Target: N-acetylmuramoyl-L-alanine amidase from a Gammaproteobacteria bacterium: MRLGEVRFALVHHDACADTGFHYRITASGKTEACASESERVGRAHCIEIALEGDFSGRPPDDPQLKGLRALLLTLKQRYPRIAIGGHRQVRGEKTTCPGRRFPLRELLDWSRSGLLAERDAALEADVERQYRPPN

Starting nanobody (each chain numbered sequentially): QVQLVESGGGLVQAGGTLKLSCAASGSTSSIKYMAWYRQAPGKQRELVASINSNGFTSYADSVKGRFTISKDNAENTLYLRMNSLKPEDTAVYYCKALVLDEDDRYAYWGQGTQVTVSS

Backbone model:
């Protein structure tokens, strides 16, 4: 099943139950490819990224956050219009993923520190549109 | 629509080897991703290893070099070969399969198999 045009990078903890992953960032900050970027492993149009660990009680260590940012910069060069988000920001999905203590606001602020500021509304709209469950 | 049955768990001494199996049945042609998770008492479930339909694999740092995930597509069976087992590997091990349909995702879980590693 093909992913389609890449529009999103979504961040998860790796125990997230309802998706596969294109990339996994190990606890030490190494990036492992888990699928081709052309393959759908979860949501259409979405690169699914997992971080090893449980972030309900504590944040990721700095090496892991560095690894995540390096991957996201690489994805931004490959897909200049890619929007970055966390799983809990997907409207219609009730989850705390990637975890209450994951520094999602700080990650999004970093991602908007230049090239992505004009896309934050499009990020939310695109994720909501693509992944709203049918009733 | 997918049933998963794990087997191969048990009691083993530290340094030992076990091979877990997870037999998938039902609507298995749509399985895109399979994984082994484990949960020790009082801890959250953690991803141990995963494999996708194209053969990409991933491992938790704590098991890398000791565990090997594989899948037999003809038998729809997922394996985890665990070498050099440590007491810290003691947990219930769960098989997961992810099925993708048009806009939907479905995760199926086995009931788990106990692995106990004695010192």
């Amino acid at each position: 099943m093909r992913l389609g045009e890449v529009r999103f990078a979504l961040v998860h903890h790796d125990a997230c139950a309802d998706t596969g992953f294109h990339y996994r960032i190990t606890a030490s900050g190494k990036t492992e490819a888990c699928a081709s970027e052309s393959e759908r492993v979860g949501r259409a149009h979405c690169i699914e990224i997992a971080l090893e660990g449980d972030f309900s009680g504590r944040p990721p260590d700095d090496p892991q956050l560095k690894g995540l940012r390096a991957l996201l910069l690489t994805l931004k060069q490959r897909y200049p219009r890619i929007a970055i988000g966390g799983h809990r920001q997907v409207r219609g999905e009730k989850t705390t993923c990637p975890g209450r203590r994951f520094p999602l606001r700080e990650l999004l602020d970093w991602s908007r520190s230049g090239l992505l500021a004009e896309r934050d509304a499009a990020l939310e709209a695109d994720v909501e549109r693509q992944y709203r469950p049918p009733n | 629509q997918v049933q998963l049955v794990e087997s191969g768990g048990g009691l083993v001494q530290a340094g030992g080897t076990l091979k877990l199996s997870c037999a998938a049945s039902g609507s298995t042609s749509s399985i895109k991703y399979m994984a082994w998770y484990r949960q020790a008492p009082g801890k959250q479930r953690e991803l141990v290893a995963s494999i996708n339909s194209n053969g990409f694999t991933s491992y938790a740092d704590s098991v890398k070099g000791r565990f090997t995930i594989s899948k037999d597509n003809a038998e729809n069976t997922l394996y985890l070969r665990m070498n050099s087992l440590k007491p810290e590997d003691t947990a219930v091990y769960y098989c997961k399969a992810l099925v993708l349909d048009e806009d939907d995702r479905y995760a199926y879980w086995g009931q788990g198999t106990q692995v106990t590693v004695s010192s």

All structures and binding effects here were computed rather than measured.

## Design 1

The binder's mutations were S to G at position 58, D to I at position 104 and R to L at position 105. S58 had hydrogen-bonded to target E32, D104's backbone to target R40, and R105 had formed salt bridges with target D18 and E93. Engineered into the starting lead, they sharply loosened predicted binding. No reliable complex emerged, possibly because glycine and leucine cannot replace those polar side chains.

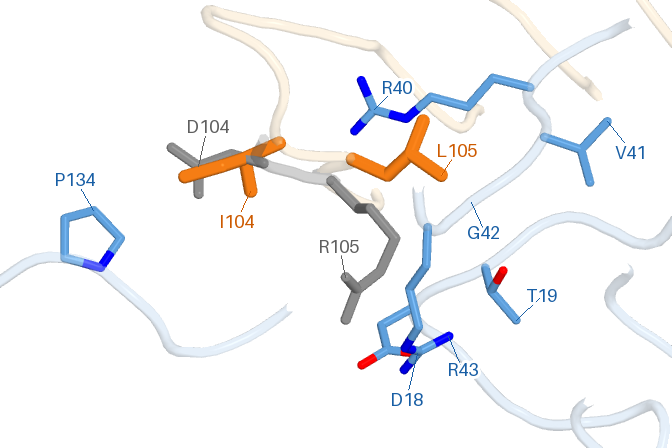
R105L and D104I overlaid on the earlier pose near target D18, R40 and R43, with old side chains gray, new ones orange and target residues blue. Each close-up shows one of several predicted models, with close polar atoms joined by dashes; the description keeps to bonds found in a majority of the models.

## Design 2

The mutations were Y to Q at position 33, F to Y at position 56 and L to V at position 98. The old residues had contacted target G20, A33 to A35, and T19, respectively. This variant seemed, in prediction, to bind far more strongly and became the current lead. Q33 added hydrogen bonds to the backbone of target F21 and C34, Y56 kept the same neighbors, and V98 also reached target G20. Glutamine's amide plausibly suited the exposed backbone, though no mutation was tested alone.

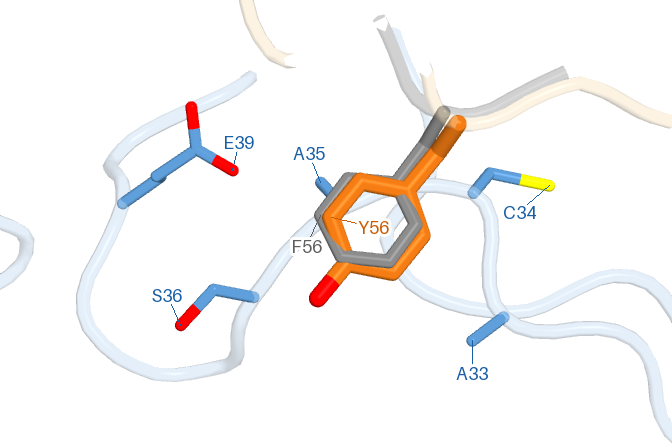
F56Y beside target A33 to S36.

## Design 3

Y to W at position 56 came with L to I at position 100. Y56 had rested against target A33 to A35, and L100 against target M1, R40 and V41. Introducing both left predicted binding about level, and the lead stayed. W56 additionally reached target S36 and I100 target G42, but the broader contact brought no evident gain.

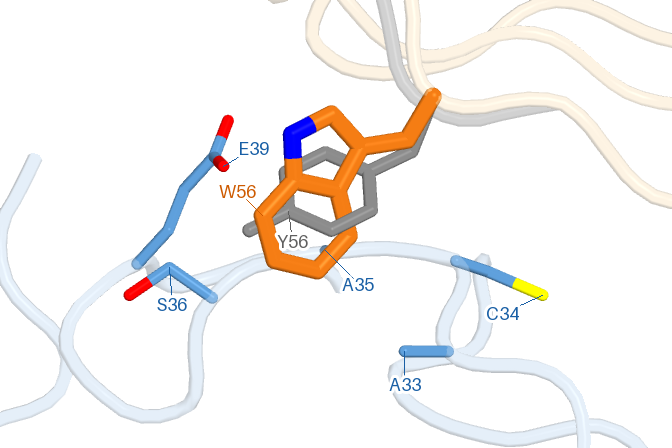
Y56W beside target A33 to S36.

## Design 4

This design carried Q to E at position 33, S to K at position 58 and D to L at position 101. Q33 had bonded to the target backbone, S58 to target E32, and D101 had grazed target M1. The mutations greatly loosened predicted binding, leaving no dependable pose. Glutamate cannot donate hydrogen bonds as glutamine does, and lysine may have been too long despite the nearby acid.

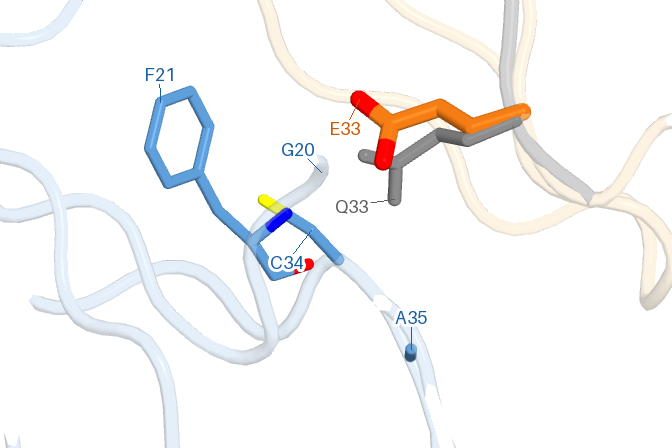
Q33E overlaid on the earlier pose near target G20, F21 and C34.

## Design 5

The mutations were Y to L at position 56, V to K at position 98 and R to H at position 105. Y56 had covered target A33 to A35, V98 had met target T19 and G20, and R105 had paired with target D18 and E93. The variant appeared to bind far less strongly than the lead, with no credible modelled complex. Losing a ring, crowding in a lysine or shortening the basic side chain could each have contributed.

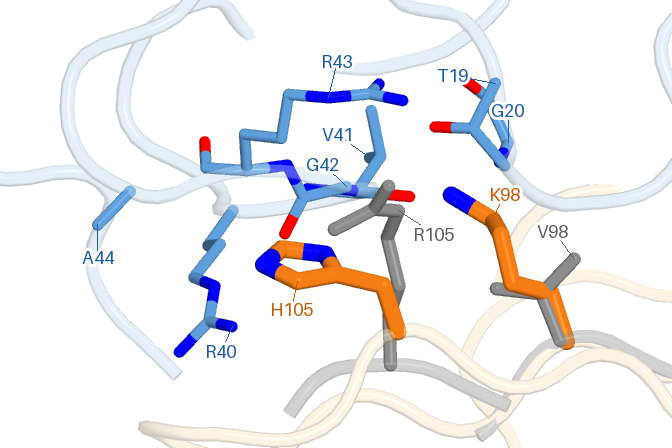
R105H and V98K overlaid on the earlier pose near target T19, G20 and R43.

## Design 6

K to W at position 32 joined Q to M at position 33 and L to F at position 100. K32 had brushed target M1, Q33 had bonded to target F21 and C34, and L100 had lain against target M1, R40 and V41. Introducing these lowered predicted binding steeply, and placement became uncertain. Methionine lacked the amide, and the new rings may have been too bulky.

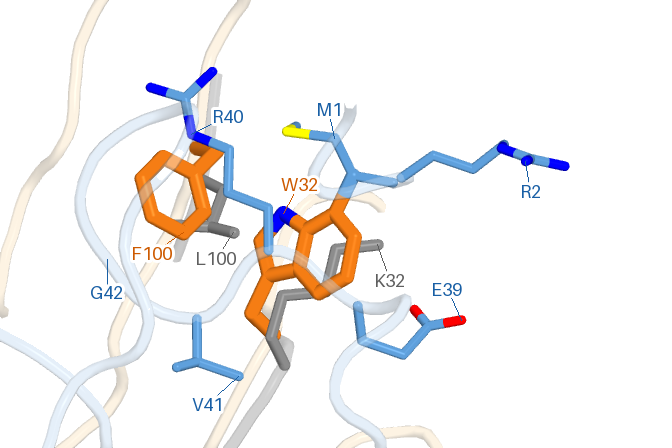
L100F and K32W near target M1, R40 and V41.

## Design 7

The mutations were N to S at position 52 and Y to H at position 56. N52 had hydrogen-bonded to target C34 and E39, beside Y56 on target A33 to A35. Engineered into the lead, the pair loosened predicted binding. S52 retained only contact with target A35, and H56 lost target A33. Binder S53 picked up a bond to target E39, apparently too little to offset the smaller side chains.

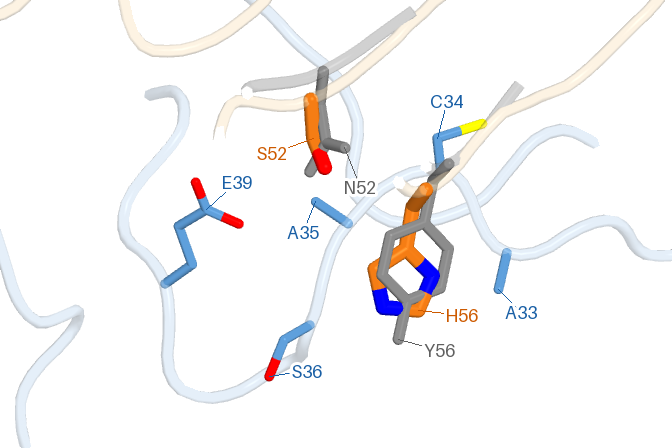
Y56H and N52S near target A33 to A35 and E39.

## Design 8

This design combined N to I at position 52, D to Y at position 103 and D to W at position 104. N52 had bonded to target C34 and E39, D103 had skimmed target R40, and D104's backbone had bonded to that arginine. Modelled binding seemed far weaker, with no trustworthy pose. Replacing small polar residues with larger, more hydrophobic ones perhaps disturbed both loops.

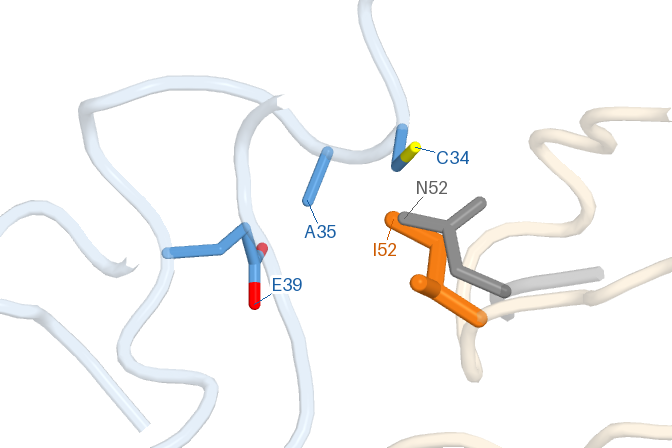
N52I near target C34, A35 and E39.

## Design 9

The mutations were Y to F at position 56, L to Y at position 100 and R to K at position 105. The old residues had touched target A33 to A35; M1, R40 and V41; and D18, G42, R43 and E93, respectively. Introducing them lowered predicted binding greatly. F56 kept its neighbors, while Y100 bonded to the backbone of target V41 and G42 but left M1 and R40. K105 kept the salt bridge to target D18, losing the backbone bond there and the bridge to E93. Preserving charge was seemingly insufficient in this combination.

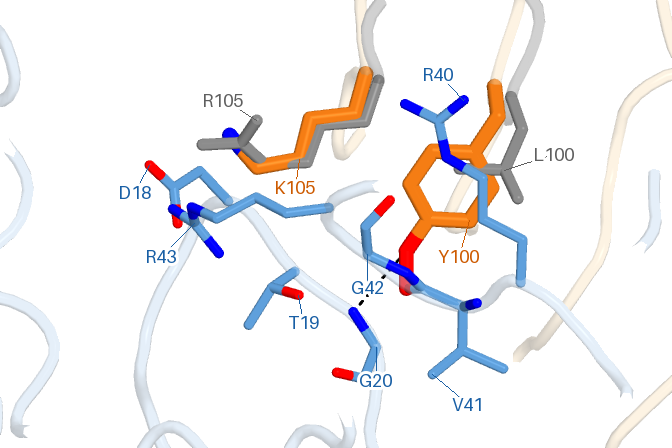
R105K and L100Y near target D18 and R40 to R43.

## Design 10

Y to F at position 56 accompanied S to G at position 58 and R to G at position 105. Y56 had covered target A33 to A35, S58 had bonded to target E32, and R105 to target D18 and E93. These mutations loosened predicted binding drastically, and no convincing complex formed. The glycines removed polar contacts and probably added flexibility.

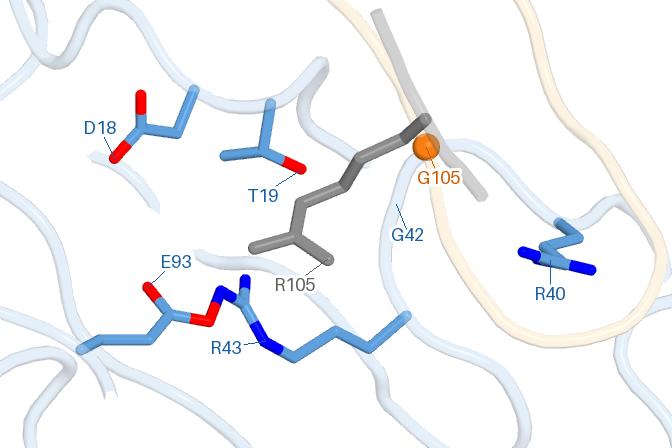
R105G near target D18, R43 and E93.

## Design 11

The mutations were K to R at position 32 and L to I at position 100. K32 had lightly touched target M1, and L100 had contacted target M1, R40 and V41. The variant seemed to bind more strongly in prediction and became the current lead. R32 also grazed target R40, I100 added target G42, and binder R45 bonded to the backbone of target A15. Since I100 had appeared in the neutral design 3, R32 may have helped, though its faint contacts explained little.

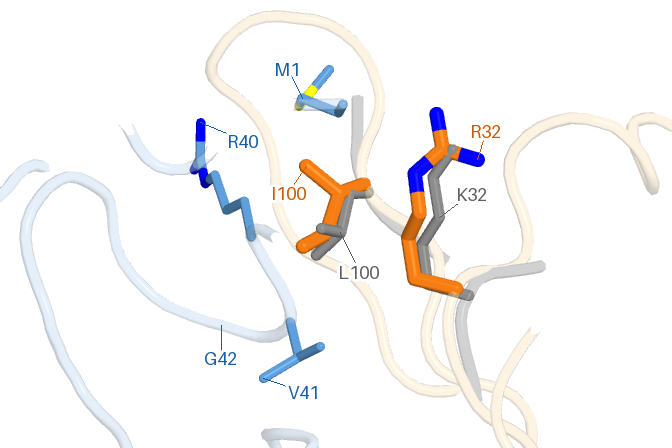
L100I and K32R near target M1 and R40 to G42.

## Design 12

This design carried N to G at position 54, Y to F at position 56 and Y to F at position 59. N54 had bonded to target E39, Y56 had covered target A33 to S36, and Y59's backbone had bonded to target R24. Introducing them lowered predicted binding. Both phenylalanines kept those contacts, but G54 only brushed target E39 and binder R45 lost its bond. The missing hydrogen bonds were a plausible cause.

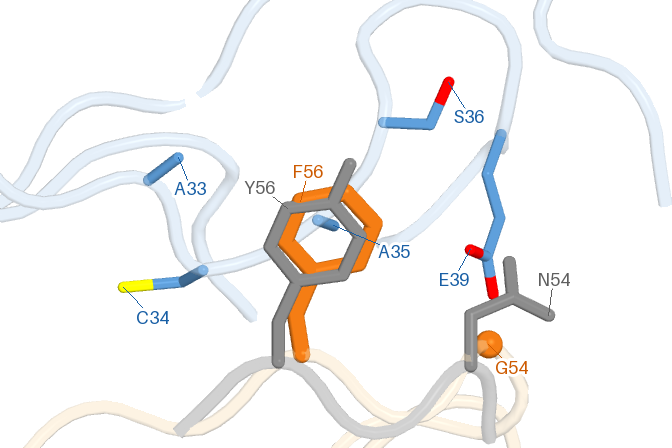
Y56F and N54G near target A33 to S36 and E39.

## Design 13

The mutations were N to S at position 52, which had bonded to target E39, and R to Y at position 105, which had bridged to target D18 and E93. Together they roughly preserved predicted binding, and the lead stayed. S52 touched target A35. Y105 gave up the salt bridges but bonded to target R43 and reached target Y131. Removing a positive charge beside that arginine may have balanced the loss.

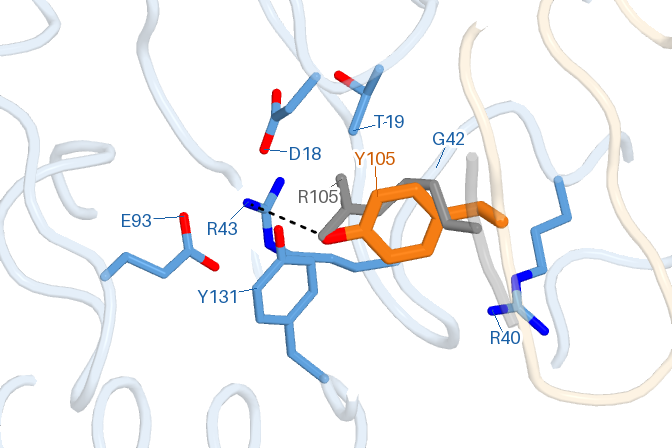
R105Y near target D18, R43, E93 and Y131.

## Design 14

Y to F at position 56 came with D to R at position 101. Y56 had spanned target A33 to S36, while D101 had scarcely met target M1. The variant was predicted to bind less strongly than the lead. F56 lost target S36, R101 found no stable partner, and binder R45 lost its bond. Either the missing hydroxyl or the charge reversal could have been responsible.

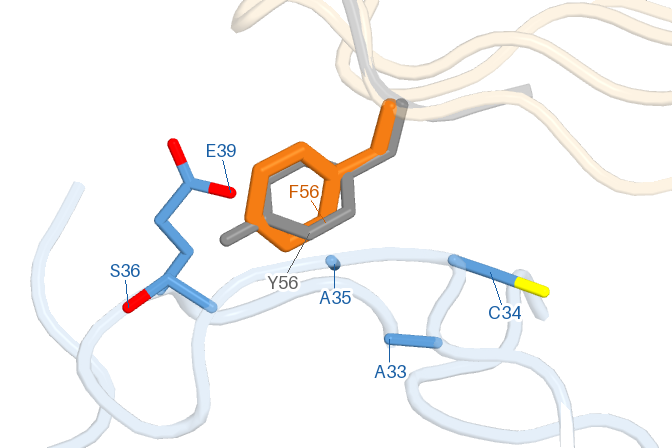
Y56F beside target A33 to S36.

## Design 15

The mutations were N to S at position 52, S to H at position 53 and A to V at position 107. N52 had bonded to target E39, S53 had grazed it, and A107 had touched target D18. Introducing them raised predicted binding, giving a new lead. S52 met target A35, H53 lay against target E39, and V107 stayed on target D18. Binder R105 lost its bridge to target E93, which was apparently dispensable. Earlier S52 designs had not improved, suggesting that H53 or V107 supplied useful packing.

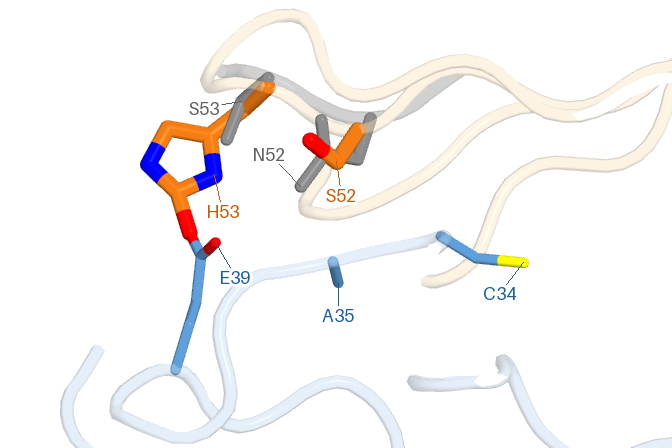
N52S and S53H near target C34, A35 and E39.

## Design 16

This design combined S to L at position 52, S to Q at position 58 and D to V at position 103. S52 had touched target A35, S58 had bonded to target E32, and D103's backbone to target R40. Engineered into the lead, they severely loosened predicted binding, leaving the pose unresolved. The serine sites may have lacked room for longer side chains.

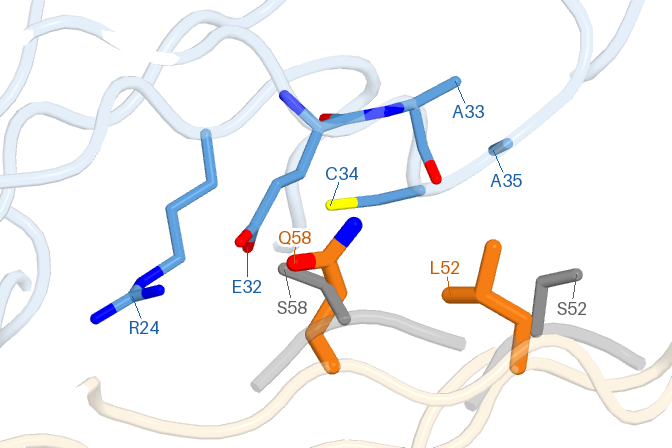
S58Q and S52L near target R24, E32 and A35.

## Design 17

The mutations were H to S at position 53, Y to F at position 56 and R to Y at position 105. The old residues had contacted target E39, A33 to S36, and D18 and R43, respectively. Predicted binding seemed weaker than the lead's. S53 bonded to target E39, F56 kept its neighbors, and Y105 traded the salt bridge for a bond to target R43. Binder D61 and K96 lost bonds to target S28 and C16. Y105 had been tolerated before, so the other mutations were likelier causes.

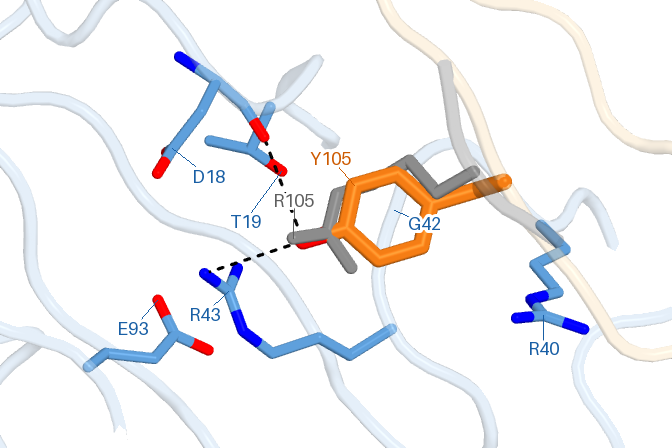
R105Y near target D18, G42 and R43.

## Design 18

Y to F at position 56 joined K to N at position 96 and I to M at position 100. Y56 had covered target A33 to S36, K96 had bonded to the backbone of target C16 and T19, and I100 had met target M1, R40 and V41. Introducing them lowered predicted binding sharply. N96 made no lasting contact, F56 lost target S36 and M100 lost target M1. Asparagine was probably too short to replace lysine's backbone bonds.

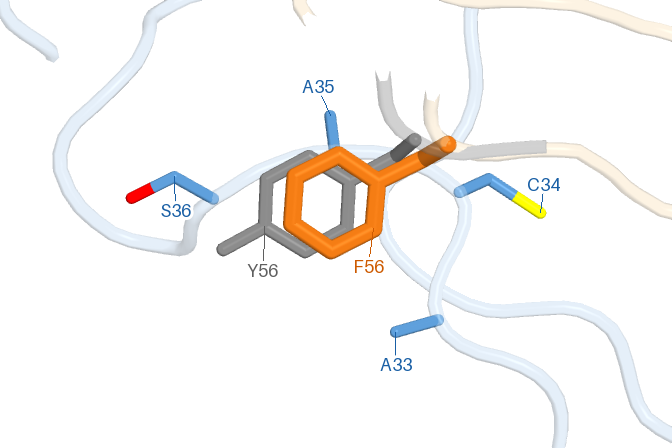
Y56F beside target A33 to S36.

## Overall lead

Design 15 ranked best, with a confidently modelled interface and far stronger predicted binding than the start. It carried R32, Q33, S52, H53, Y56, V98, I100 and V107.

Final sequence: QVQLVESGGGLVQAGGTLKLSCAASGSTSSIRQMAWYRQAPGKQRELVASISHNGYTSYADSVKGRFTISKDNAENTLYLRMNSLKPEDTAVYYCKAVVIDEDDRYVYWGQGTQVTVSS

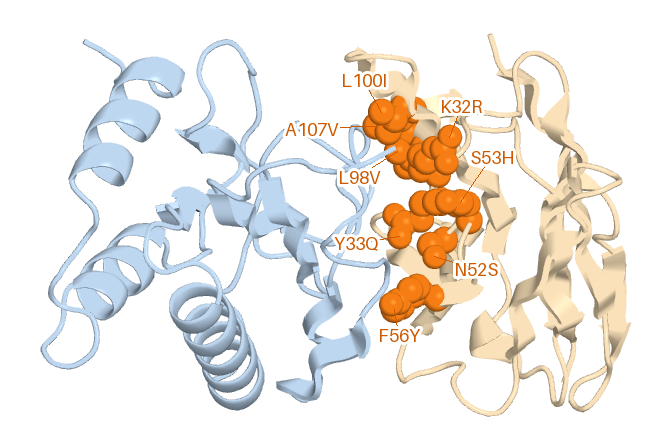
The final complex, with the target pale blue, the binder pale orange and side chains differing from the start as orange spheres.

## What the predictions favored

Because mutations came in groups, these preferences are inferences. The predictions favored hydrogen-bond donors facing exposed target backbone: binder Q33 for target F21 and C34, and binder K96 for target C16 and T19. They also favored small, polar S58 against target E32, since every design replacing it fared far worse.

Along target A33 to S36, binder position 56 suited a large aromatic with a polar group: tyrosine, or possibly tryptophan. Every return to phenylalanine accompanied a predicted loss, although its contacts changed little. Nearby, serine or asparagine fitted position 52, with H53 against target E39 in the best design.

In the binder's CDR3 loop, branched aliphatic residues suited positions 98, 100 and 107, facing target G20, R40 and V41, and D18, respectively. Position 105 favored arginine for target D18, with tyrosine a possible alternative.

The predictions argued against glycine at polar contacts, large hydrophobic residues at binder positions 52, 103 and 104, aromatics at 100, and shortening K96.